# Editing a nanobody against HigA

A tryptophan, with its broad indole ring, sits in a helix of HigA, the antidote protein of a bacterial addiction module. Acidic residues come just before it in the sequence, and leucines and a proline follow.

Target sequence: MNKREIPLIHPGEILLEDWLKPLGISQYALAKAIDVPPRRINEIILGKRGISADTALRLGAFFNTDAQSWLNLQSHYDAETARIALAPTLAHIVPFRAAGTAASV

Starting nanobody (VHH): QVQLVESGGGLVQPGGSLRLSCAASGFTIRDYVMTWVRQAPGKGPEWIAVILRRYYSMRTDSTKGRFTISRDNAKNTLYLQMTSLKPEDTALYYCAKGVRIDALGKYRGPGTQVTVSS

Folding the sequences together gives this model.
Amino acid sequence: MNKREIPLIHPGEILLEDWLKPLGISQYALAKAIDVPPRRINEIILGKRGISADTALRLGAFFNTDAQSWLNLQSHYDAETARIALAPTLAHIVPFRAAGTAASV
Amino acid sequence: QVQLVESGGGLVQPGGSLRLSCAASGFTIRDYVMTWVRQAPGKGPEWIAVILRRYYSMRTDSTKGRFTISRDNAKNTLYLQMTSLKPEDTALYYCAKGVRIDALGKYRGPGTQVTVSS
Repeated sequence: MNKREIPLIHPGEILLEDWLKPLGISQYALAKAIDVPPRRINEIILGKRGISADTALRLGAFFNTDAQSWLNLQSHYDAETARIALAPTLAHIVPFRAAGTAASV
Repeated sequence: QVQLVESGGGLVQPGGSLRLSCAASGFTIRDYVMTWVRQAPGKGPEWIAVILRRYYSMRTDSTKGRFTISRDNAKNTLYLQMTSLKPEDTALYYCAKGVRIDALGKYRGPGTQVTVSS
């Protein structure tokens, strides 16, 4: 009964469910406020587009969050998505036997 | 009934560190967005850091990365680790359930005072 596995969350779900909805902000109002096409916000929320540095900075200015917080959400999503897709390949990669073993000090 | 009780505030010199705690009862903090907020004298409330569902967190740009939010689900307790404290950090610090910190913020604690002074 291990419950520590956390479902993978696209940053768009965090933007919609944890910021926009609780604050009563529509996708259109956000797009207008940060001066981007509404399609950009919609595609992020649908999980079809990632949060770029440009978007992270605009969201940071609007929400007074640091842009790195948004980029960290995206980076985590990208790394975990890739890990799932690469699992068979990664299983065959042999770890480097570190110079620490060979250098023994 | 929902209760939030902050502790760990106090008087500290510039450059110092403090760890604030927010003990929660009446709900499981793991399941909710939780926020640290501060209010300096004569100013409106300012959110500082938020911990999202599923262990993601975000922080305000105004503290320039000096403050870190975390939680201990086993103790049902929220934390704010503050470092490199400055006089402008002097404020009442409180935790809140959710991201709404305006006049409708019914789910907050009474706060713990942090005073940064040489």

All structures and effects on binding here are computed, and none has been checked by experiment. Numbering runs sequentially along each chain and follows no antibody scheme. Each design is made from, and compared with, the incumbent, meaning the best design so far. The first incumbent is the starting nanobody, which has no reliable modelled position on HigA.

## Design 1: R53E, R54S, S57H, V99L

The edits R53E, R54S, S57H and V99L are predicted to be affinity-reducing. Together they strip two positive charges from CDR2, add a negative charge and an imidazole, and lengthen a hydrophobic side chain in CDR3. Neither nanobody docks convincingly, so contacts cannot explain the loss, and the edits are dropped.

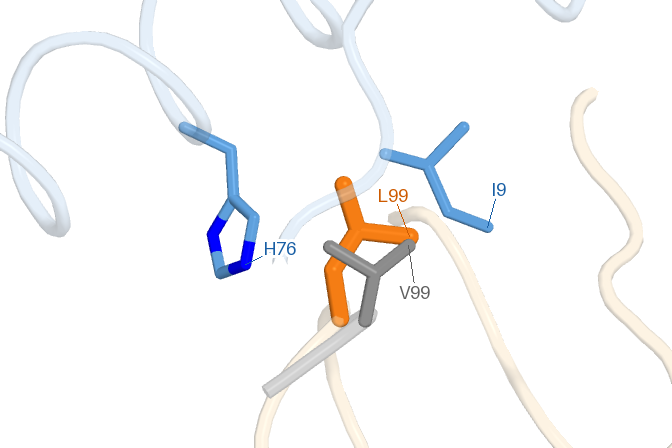
V99L with the old binder laid onto the new pose, showing the old side chain in gray, the new one in orange, and target Ile9 and His76 in blue. Each close-up shows one of several predicted models, with close polar atoms joined by dashes; the text goes by what most predictions agree on, which may be fewer bonds.

## Design 2: V50Y, L52Y, R54K, M58L

Introducing V50Y, L52Y, R54K and M58L is expected to lower binding. Two aliphatic CDR2 residues become bulky phenols, while position 54 stays positive and position 58 hydrophobic. Placement remains uncertain, leaving no trustworthy contacts to interpret. The starting nanobody stays.

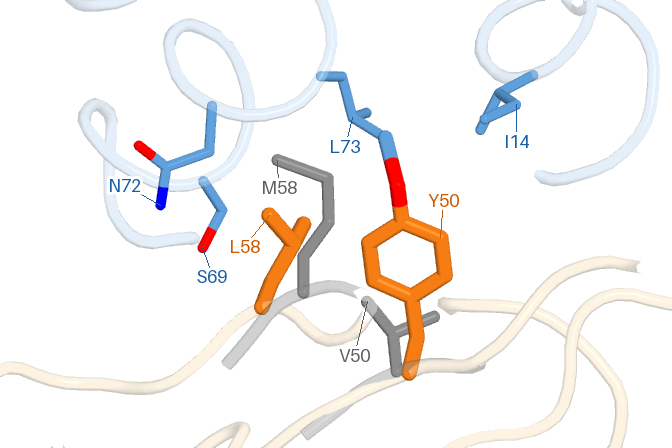
M58L and V50Y with target Ile14, Ser69, Asn72 and Leu73, the old binder laid onto the new pose.

## Design 3: D31K, Y56P

Computed against the incumbent, D31K with Y56P comes out about flat for binding. One edit reverses a CDR1 charge, and the other replaces a CDR2 aromatic ring with proline, which restricts the backbone. The nanobody still finds no settled orientation, and neither edit is kept.

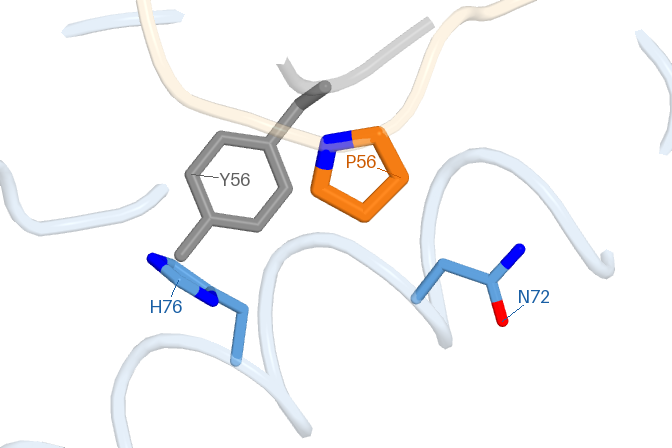
Y56P with target Asn72 and His76, the old binder laid onto the new pose.

## Design 4: R53F, S57Q, R59N, R100K

The R53F, S57Q, R59N and R100K variant is one to drop, as it is predicted to bind worse. CDR2 gives up two arginines and gains a phenyl ring and two amides, while CDR3 keeps its charge. Losing positive charge may matter, as in design 1, but there is no dependable complex to support that inference.

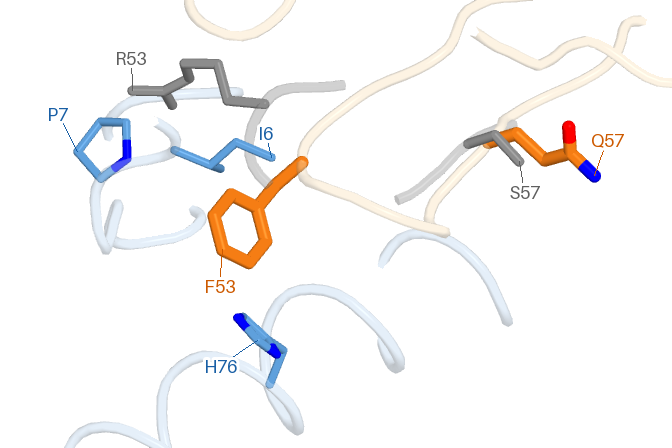
R53F and S57Q with target Ile6, Pro7 and His76, the old binder laid onto the new pose.

## Design 5: V33I, R54F, Y56F, R59N

The V33I, R54F, Y56F and R59N mutant looks like a wash in the predictions. It slightly enlarges a CDR1 side chain and makes CDR2 less charged and more hydrophobic. This added nonpolar surface yields no well-defined binding mode, and the incumbent is unchanged.

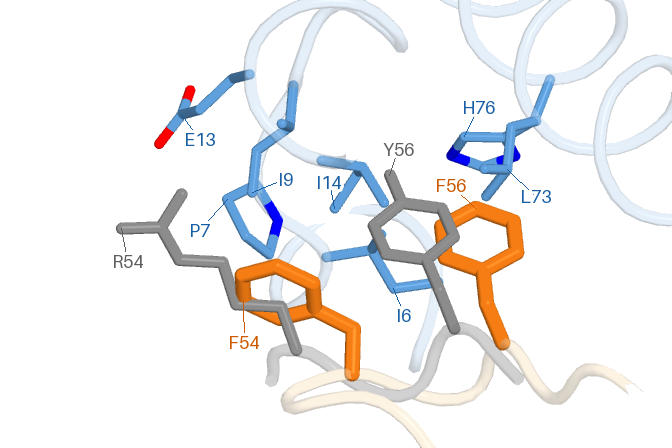
Y56F and R54F with target Ile9, Glu13, Ile14, Leu73 and His76.

## Design 6: V50W, Y55G, Y56F, M58F

Following V50W, Y55G, Y56F and M58F, the nanobody is predicted to bind far more strongly. It becomes the incumbent, with all four CDR2 edits carried forward, and now has a definite position on HigA.

Binder Trp50 lies against target Trp19, the helical tryptophan, and Thr65. Binder Phe58 meets the same pair along with target Ser69, Trp70 and Leu73, while binder Phe56 covers target Ile14, Leu73 and His76. Binder Gly55 has no lasting contact. The three rings plausibly bury a largely nonpolar patch spanning the target's helices, though no single edit can take the credit.

Unedited residues gain partners too. Binder Arg53 and Arg54 form salt bridges with target Asp18 and Glu13, respectively.

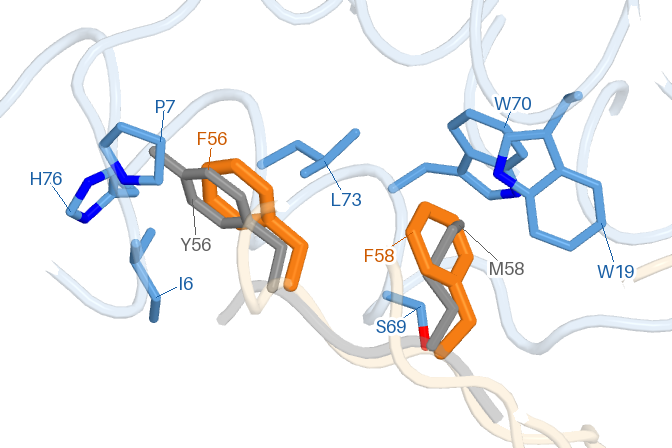
M58F and Y56F with target Trp19, Ser69, Trp70, Leu73 and His76.

## Design 7: L52F, R53T, F56D, V99T

The set L52F, R53T, F56D and V99T is modelled as strongly affinity-reducing and is discarded. In the incumbent, Leu52 rests against target Asp18, Arg53 pairs with that same acid, and Val99 in CDR3 meets target Trp19, Pro22 and Leu23. The edits add bulk at 52, remove the charge at 53, and put polar groups at two hydrophobic contacts, 56 and 99. Any of these could explain why the nanobody no longer docks reliably.

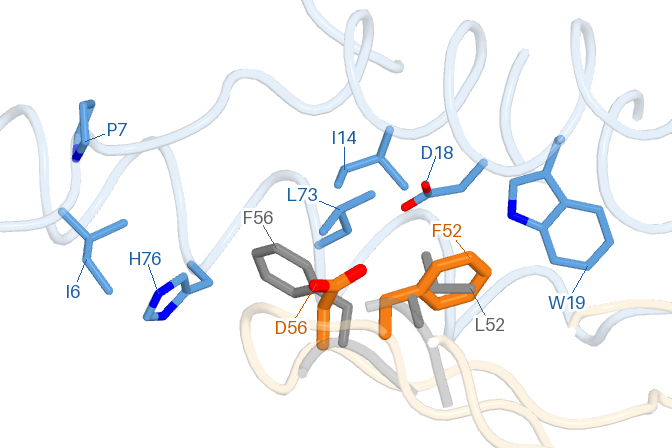
F56D and L52F with target Ile14, Asp18, Trp19, Leu73 and His76.

## Design 8: F56P, V99A

Introducing F56P and V99A is expected to lower binding sharply. Proline removes the ring that covers target Ile14, Leu73 and His76 and may distort CDR2. Alanine offers less surface than valine to target Trp19, Pro22 and Leu23. With two separate contacts cut back at once, the complex becomes uncertain, and the incumbent stands.

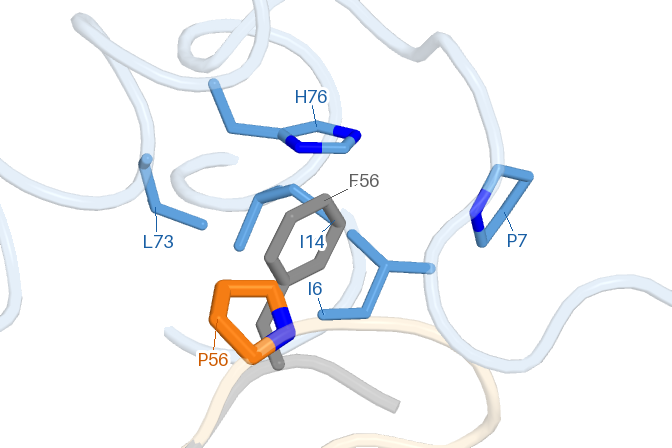
F56P with target Ile14, Leu73 and His76, the variant laid onto the earlier design's pose.

## Design 9: W50Q, F58Y

Computed against the incumbent, W50Q with F58Y is strongly negative for binding, so neither is retained. Both original rings press against target Trp19 and Thr65, whereas the variant has no credible placement. Glutamine replaces a broad aromatic face with a flexible amide, and tyrosine brings a hydroxyl that may be costly to bury near target Trp70 and Leu73. The two effects cannot be separated.

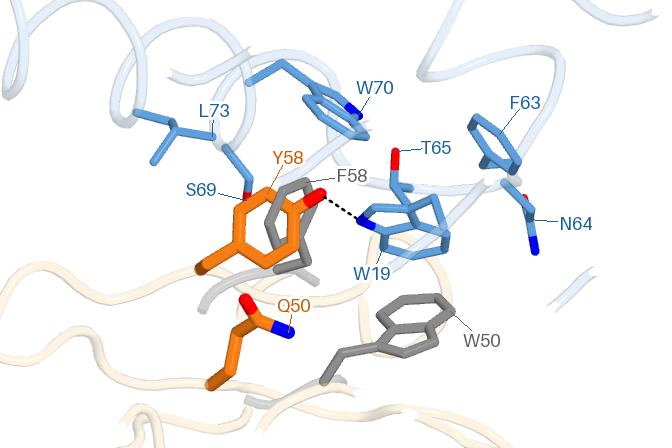
F58Y and W50Q with target Trp19, Thr65, Ser69, Trp70 and Leu73.

## Design 10: W50V, S57T, F58M, I101L

The W50V, S57T, F58M and I101L variant is dropped, with far worse predicted binding. Binder Val50 makes no consistent contact, and Met58 keeps target Ser69, Trp70 and Leu73 but loses Trp19 and Thr65. Binder Thr57 grazes target Ser69 as serine does, while Leu101 gives up faint contacts with target Leu23 and Phe63.

The nanobody also shifts. Its Trp47 reaches target Trp19 and Thr65, and its Asp61 forms a backbone hydrogen bond with target Asn64, but both CDR2 salt bridges and the Leu52 contact disappear. The rings at 50 and 58 may therefore help hold the whole loop in register.

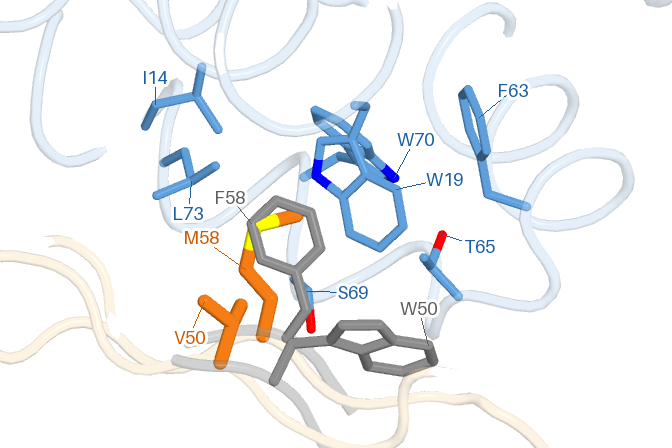
F58M and W50V with target Trp19, Thr65, Ser69, Trp70 and Leu73.

## Design 11: G55Y, F58M

The G55Y and F58M mutant looks like a large step backward in the model and is set aside. Both edits restore starting residues, and the defined binding mode vanishes even though binder Trp50 and Phe56 remain. Flexible methionine probably fits against target Trp19 and Trp70 less well than a flat ring. Position 55 has no regular partner to lose, but tyrosine there could alter the loop's shape.

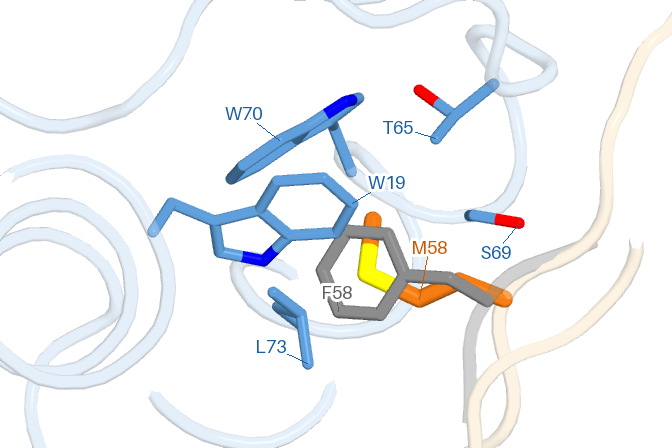
F58M with target Trp19, Thr65, Ser69, Trp70 and Leu73.

## Design 12: R53K, G55Y

Following R53K and G55Y, the nanobody is predicted to bind far more weakly, and the incumbent holds. Binder Lys53 only brushes target Asp18, where arginine makes a salt bridge. Binder Tyr55 gains a contact with target Ile6, so an added contact need not mean a better design. Glycine can adopt backbone angles unfavorable to other residues, and CDR2 may rely on that freedom.

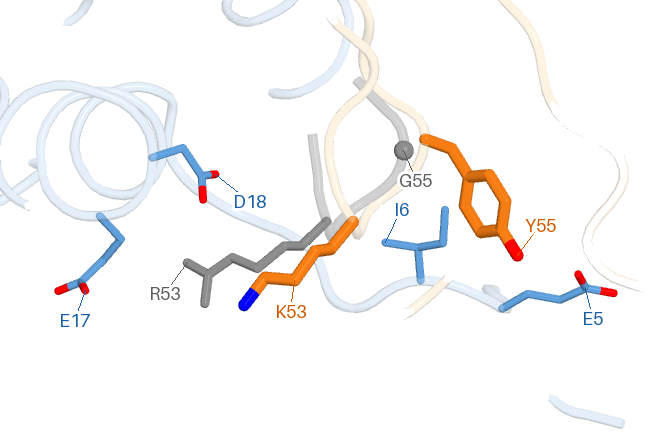
R53K and G55Y with target Glu5, Ile6, Glu17 and Asp18.

## Design 13: R53T, G55F, R59K, I101V

The combination R53T, G55F, R59K and I101V is predicted to be strongly affinity-reducing and is not kept. The incumbent's Arg59 lies against target Asp66 and makes backbone hydrogen bonds with target Asp66 and Ser69, which lysine could in principle preserve. Its Ile101 is only marginally engaged. Losing the bridge to target Asp18 and replacing the binder's glycine seem likelier causes, but the variant's placement is too uncertain to tell.

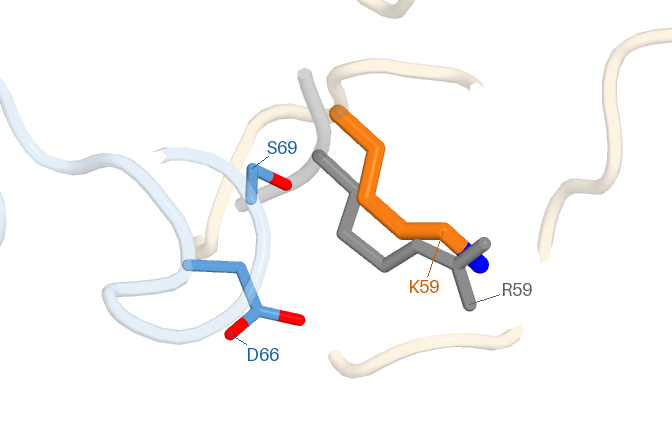
R59K with target Asp66 and Ser69.

## Design 14: W50V, R100M

Introducing W50V and R100M is expected to lower binding, so both are left behind. Binder Val50 still reaches target Trp19 but loses Thr65, and Met100 lacks the arginine's light touch on target Pro22 and Leu23. Elsewhere, binder Trp47 meets target Thr65, and binder Thr60 and Asp61 hydrogen-bond to target Asn64. These framework contacts apparently fall short of making up for the two edits.

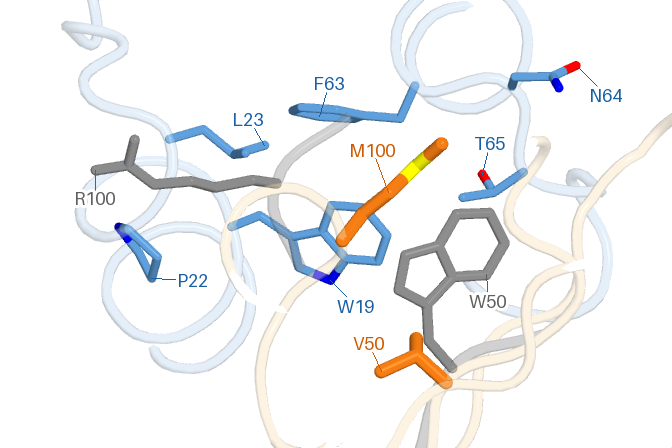
W50V and R100M with target Trp19, Pro22, Leu23, Asn64 and Thr65.

## Design 15: R53K, R100Q

Computed against the incumbent, R53K with R100Q is roughly flat for binding, and neither is adopted. The salt bridge to target Asp18 again fades to a glancing contact, and binder Gln100 skims target Pro22 without reaching Leu23. That bridge therefore seems dispensable when position 53 stays positive. Since R53K is tolerated here, G55Y is the likelier cause of the loss in design 12.

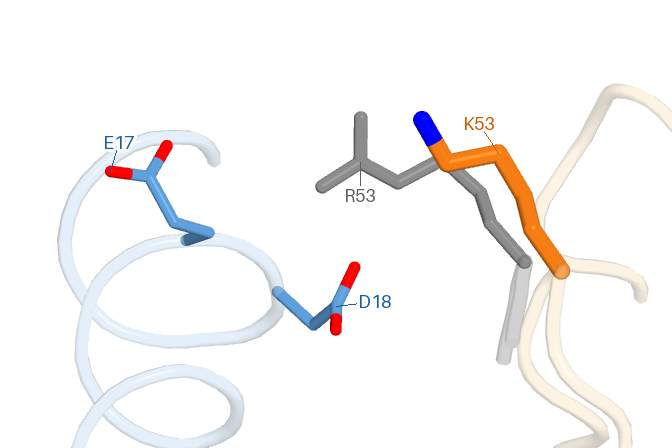
R53K with target Glu17 and Asp18.

## Design 16: F56D, V99I

The F56D and V99I variant is one to discard, with much poorer predicted binding. Binder Asp56 holds on to target Leu73 but loses Ile14 and His76, while binder Ile99 keeps target Trp19 and Leu23 and loses Pro22. Aspartate is the more probable cause, since it covers less surface and places a charge against a leucine, although it is not tested alone.

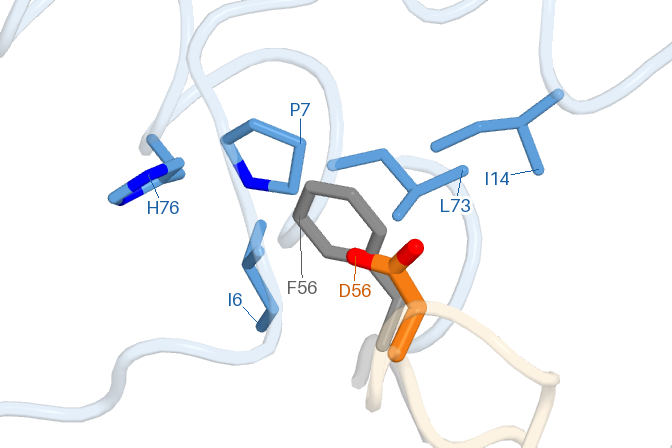
F56D with target Ile6, Pro7, Ile14, Leu73 and His76.

## Design 17: S57T, G105L

The S57T and G105L mutant looks like an improvement in the predictions, and both edits pass into the new incumbent. Their own contacts do not explain the gain: binder Thr57 still only grazes target Ser69, and position 105 has no persistent partner before or after. Binder Arg100, however, gains a hydrogen bond to the backbone of target Pro22. An indirect adjustment of the loops is possible, with no way to assign it to either edit.

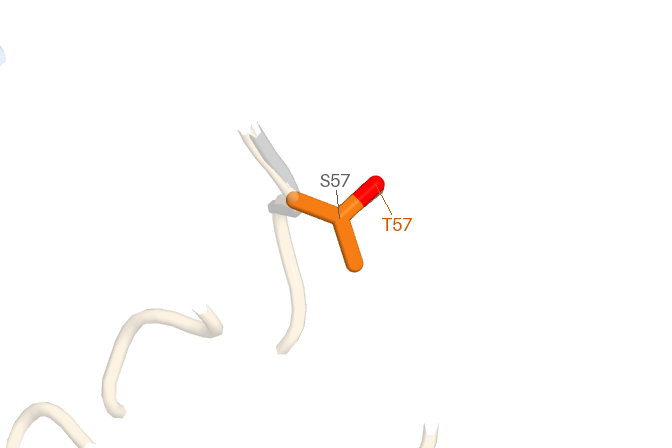
S57T, with no target residue near enough to be drawn.

## Design 18: I29F, W50V, V99I, L105E

Following I29F, W50V, V99I and L105E, the nanobody is predicted to bind more weakly, and the edits are dropped. Binder positions 29 and 105 make no sustained contact in either form. Binder Val50 loses target Trp19 and Thr65, which binder Trp47 takes over. Binder Ile99 reaches target Trp19 as well as Leu23, valine's only partner in this incumbent, while binder Arg59 stops packing against target Asp66. Again, neighboring residues seem unable to stand in fully for the binder's Trp50.

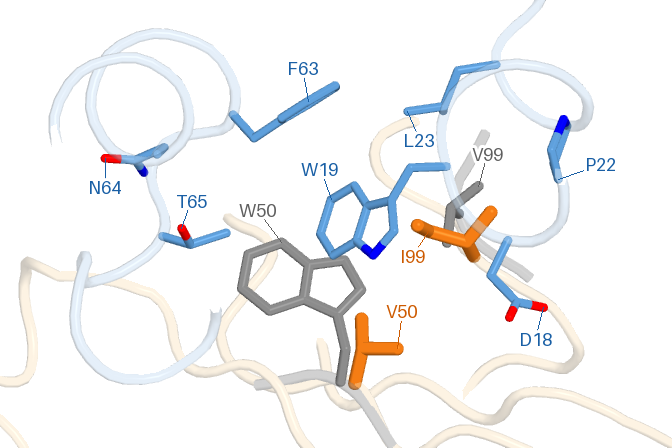
V99I and W50V with target Trp19, Pro22, Leu23, Phe63 and Thr65.

## Design 19: W50I, F56W

The pair W50I and F56W is modelled as strongly affinity-reducing and is rejected. Binder Ile50 retains target Trp19 but leaves Thr65 to the binder's Trp47. The larger binder Trp56 keeps target Leu73 and His76 while exchanging nonpolar Ile14 for polar Asn72. Binder Arg59 trades its packing against target Asp66 for a salt bridge. Both new side chains are hydrophobic, which suggests that size and shape matter at one or both positions.

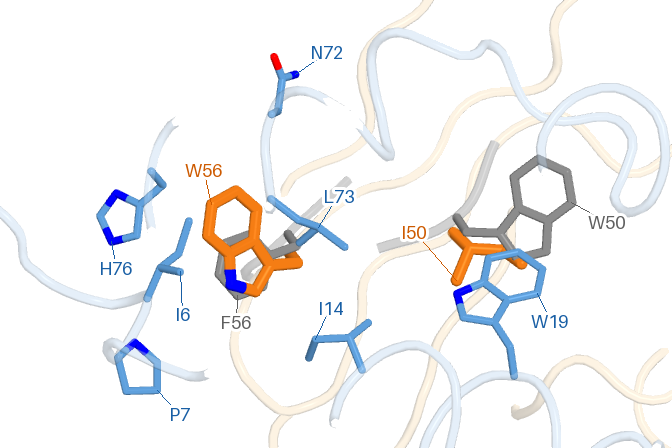
F56W and W50I with target Ile14, Trp19, Asn72, Leu73 and His76.

## The resulting nanobody: V50W, Y55G, Y56F, S57T, M58F, G105L

Design 17 is the best overall. It is predicted to bind far better than the starting nanobody, and its interface is modelled with confidence.

Final sequence: QVQLVESGGGLVQPGGSLRLSCAASGFTIRDYVMTWVRQAPGKGPEWIAWILRRGFTFRTDSTKGRFTISRDNAKNTLYLQMTSLKPEDTALYYCAKGVRIDALLKYRGPGTQVTVSS

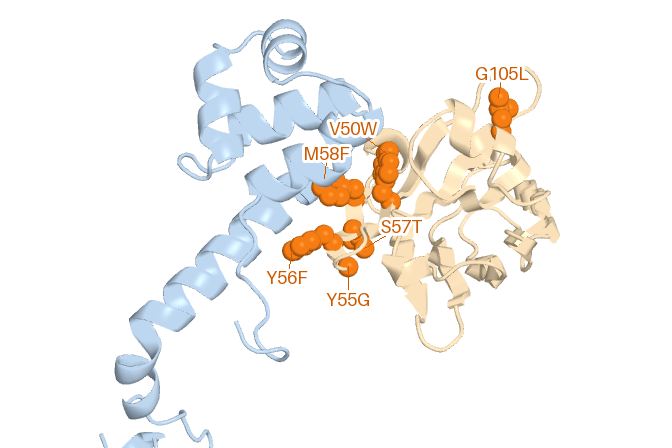
The whole final complex, with HigA in pale blue, the nanobody in pale orange, and side chains that differ from the start as orange spheres.

## What HigA wants from a binder

The predictions favor three aromatic side chains in CDR2. Binder Trp50 covers target Trp19 and Thr65, and binder Phe56 covers target Ile14, Leu73 and His76. Binder Phe58 links the two patches, reaching target Ile14, Trp19, Thr65, Ser69, Trp70 and Leu73. Glycine is favored at binder position 55, probably for the loop shape it permits.

Around this core, the models favor positive side chains at binder positions 53 and 54, facing target Asp18 and Glu13, with lysine apparently acceptable at 53. Binder Leu52 packs against target Ile14 and Asp18, and binder Val99 against target Leu23. Hydrogen bonds involving the backbone join binder Arg59 to target Asp66 and Ser69, binder Thr60 to target Asn64, and binder Arg100 to target Pro22.

The predictions disfavor designs that shrink Trp50, put an aromatic ring at 55, replace Phe56 with aspartate, proline or tryptophan, or replace Phe58 with methionine or tyrosine. Every design combines edits, so these preferences are inferences, but each one that disturbs the three rings or the glycine has weaker predicted binding, even when it gains contacts elsewhere.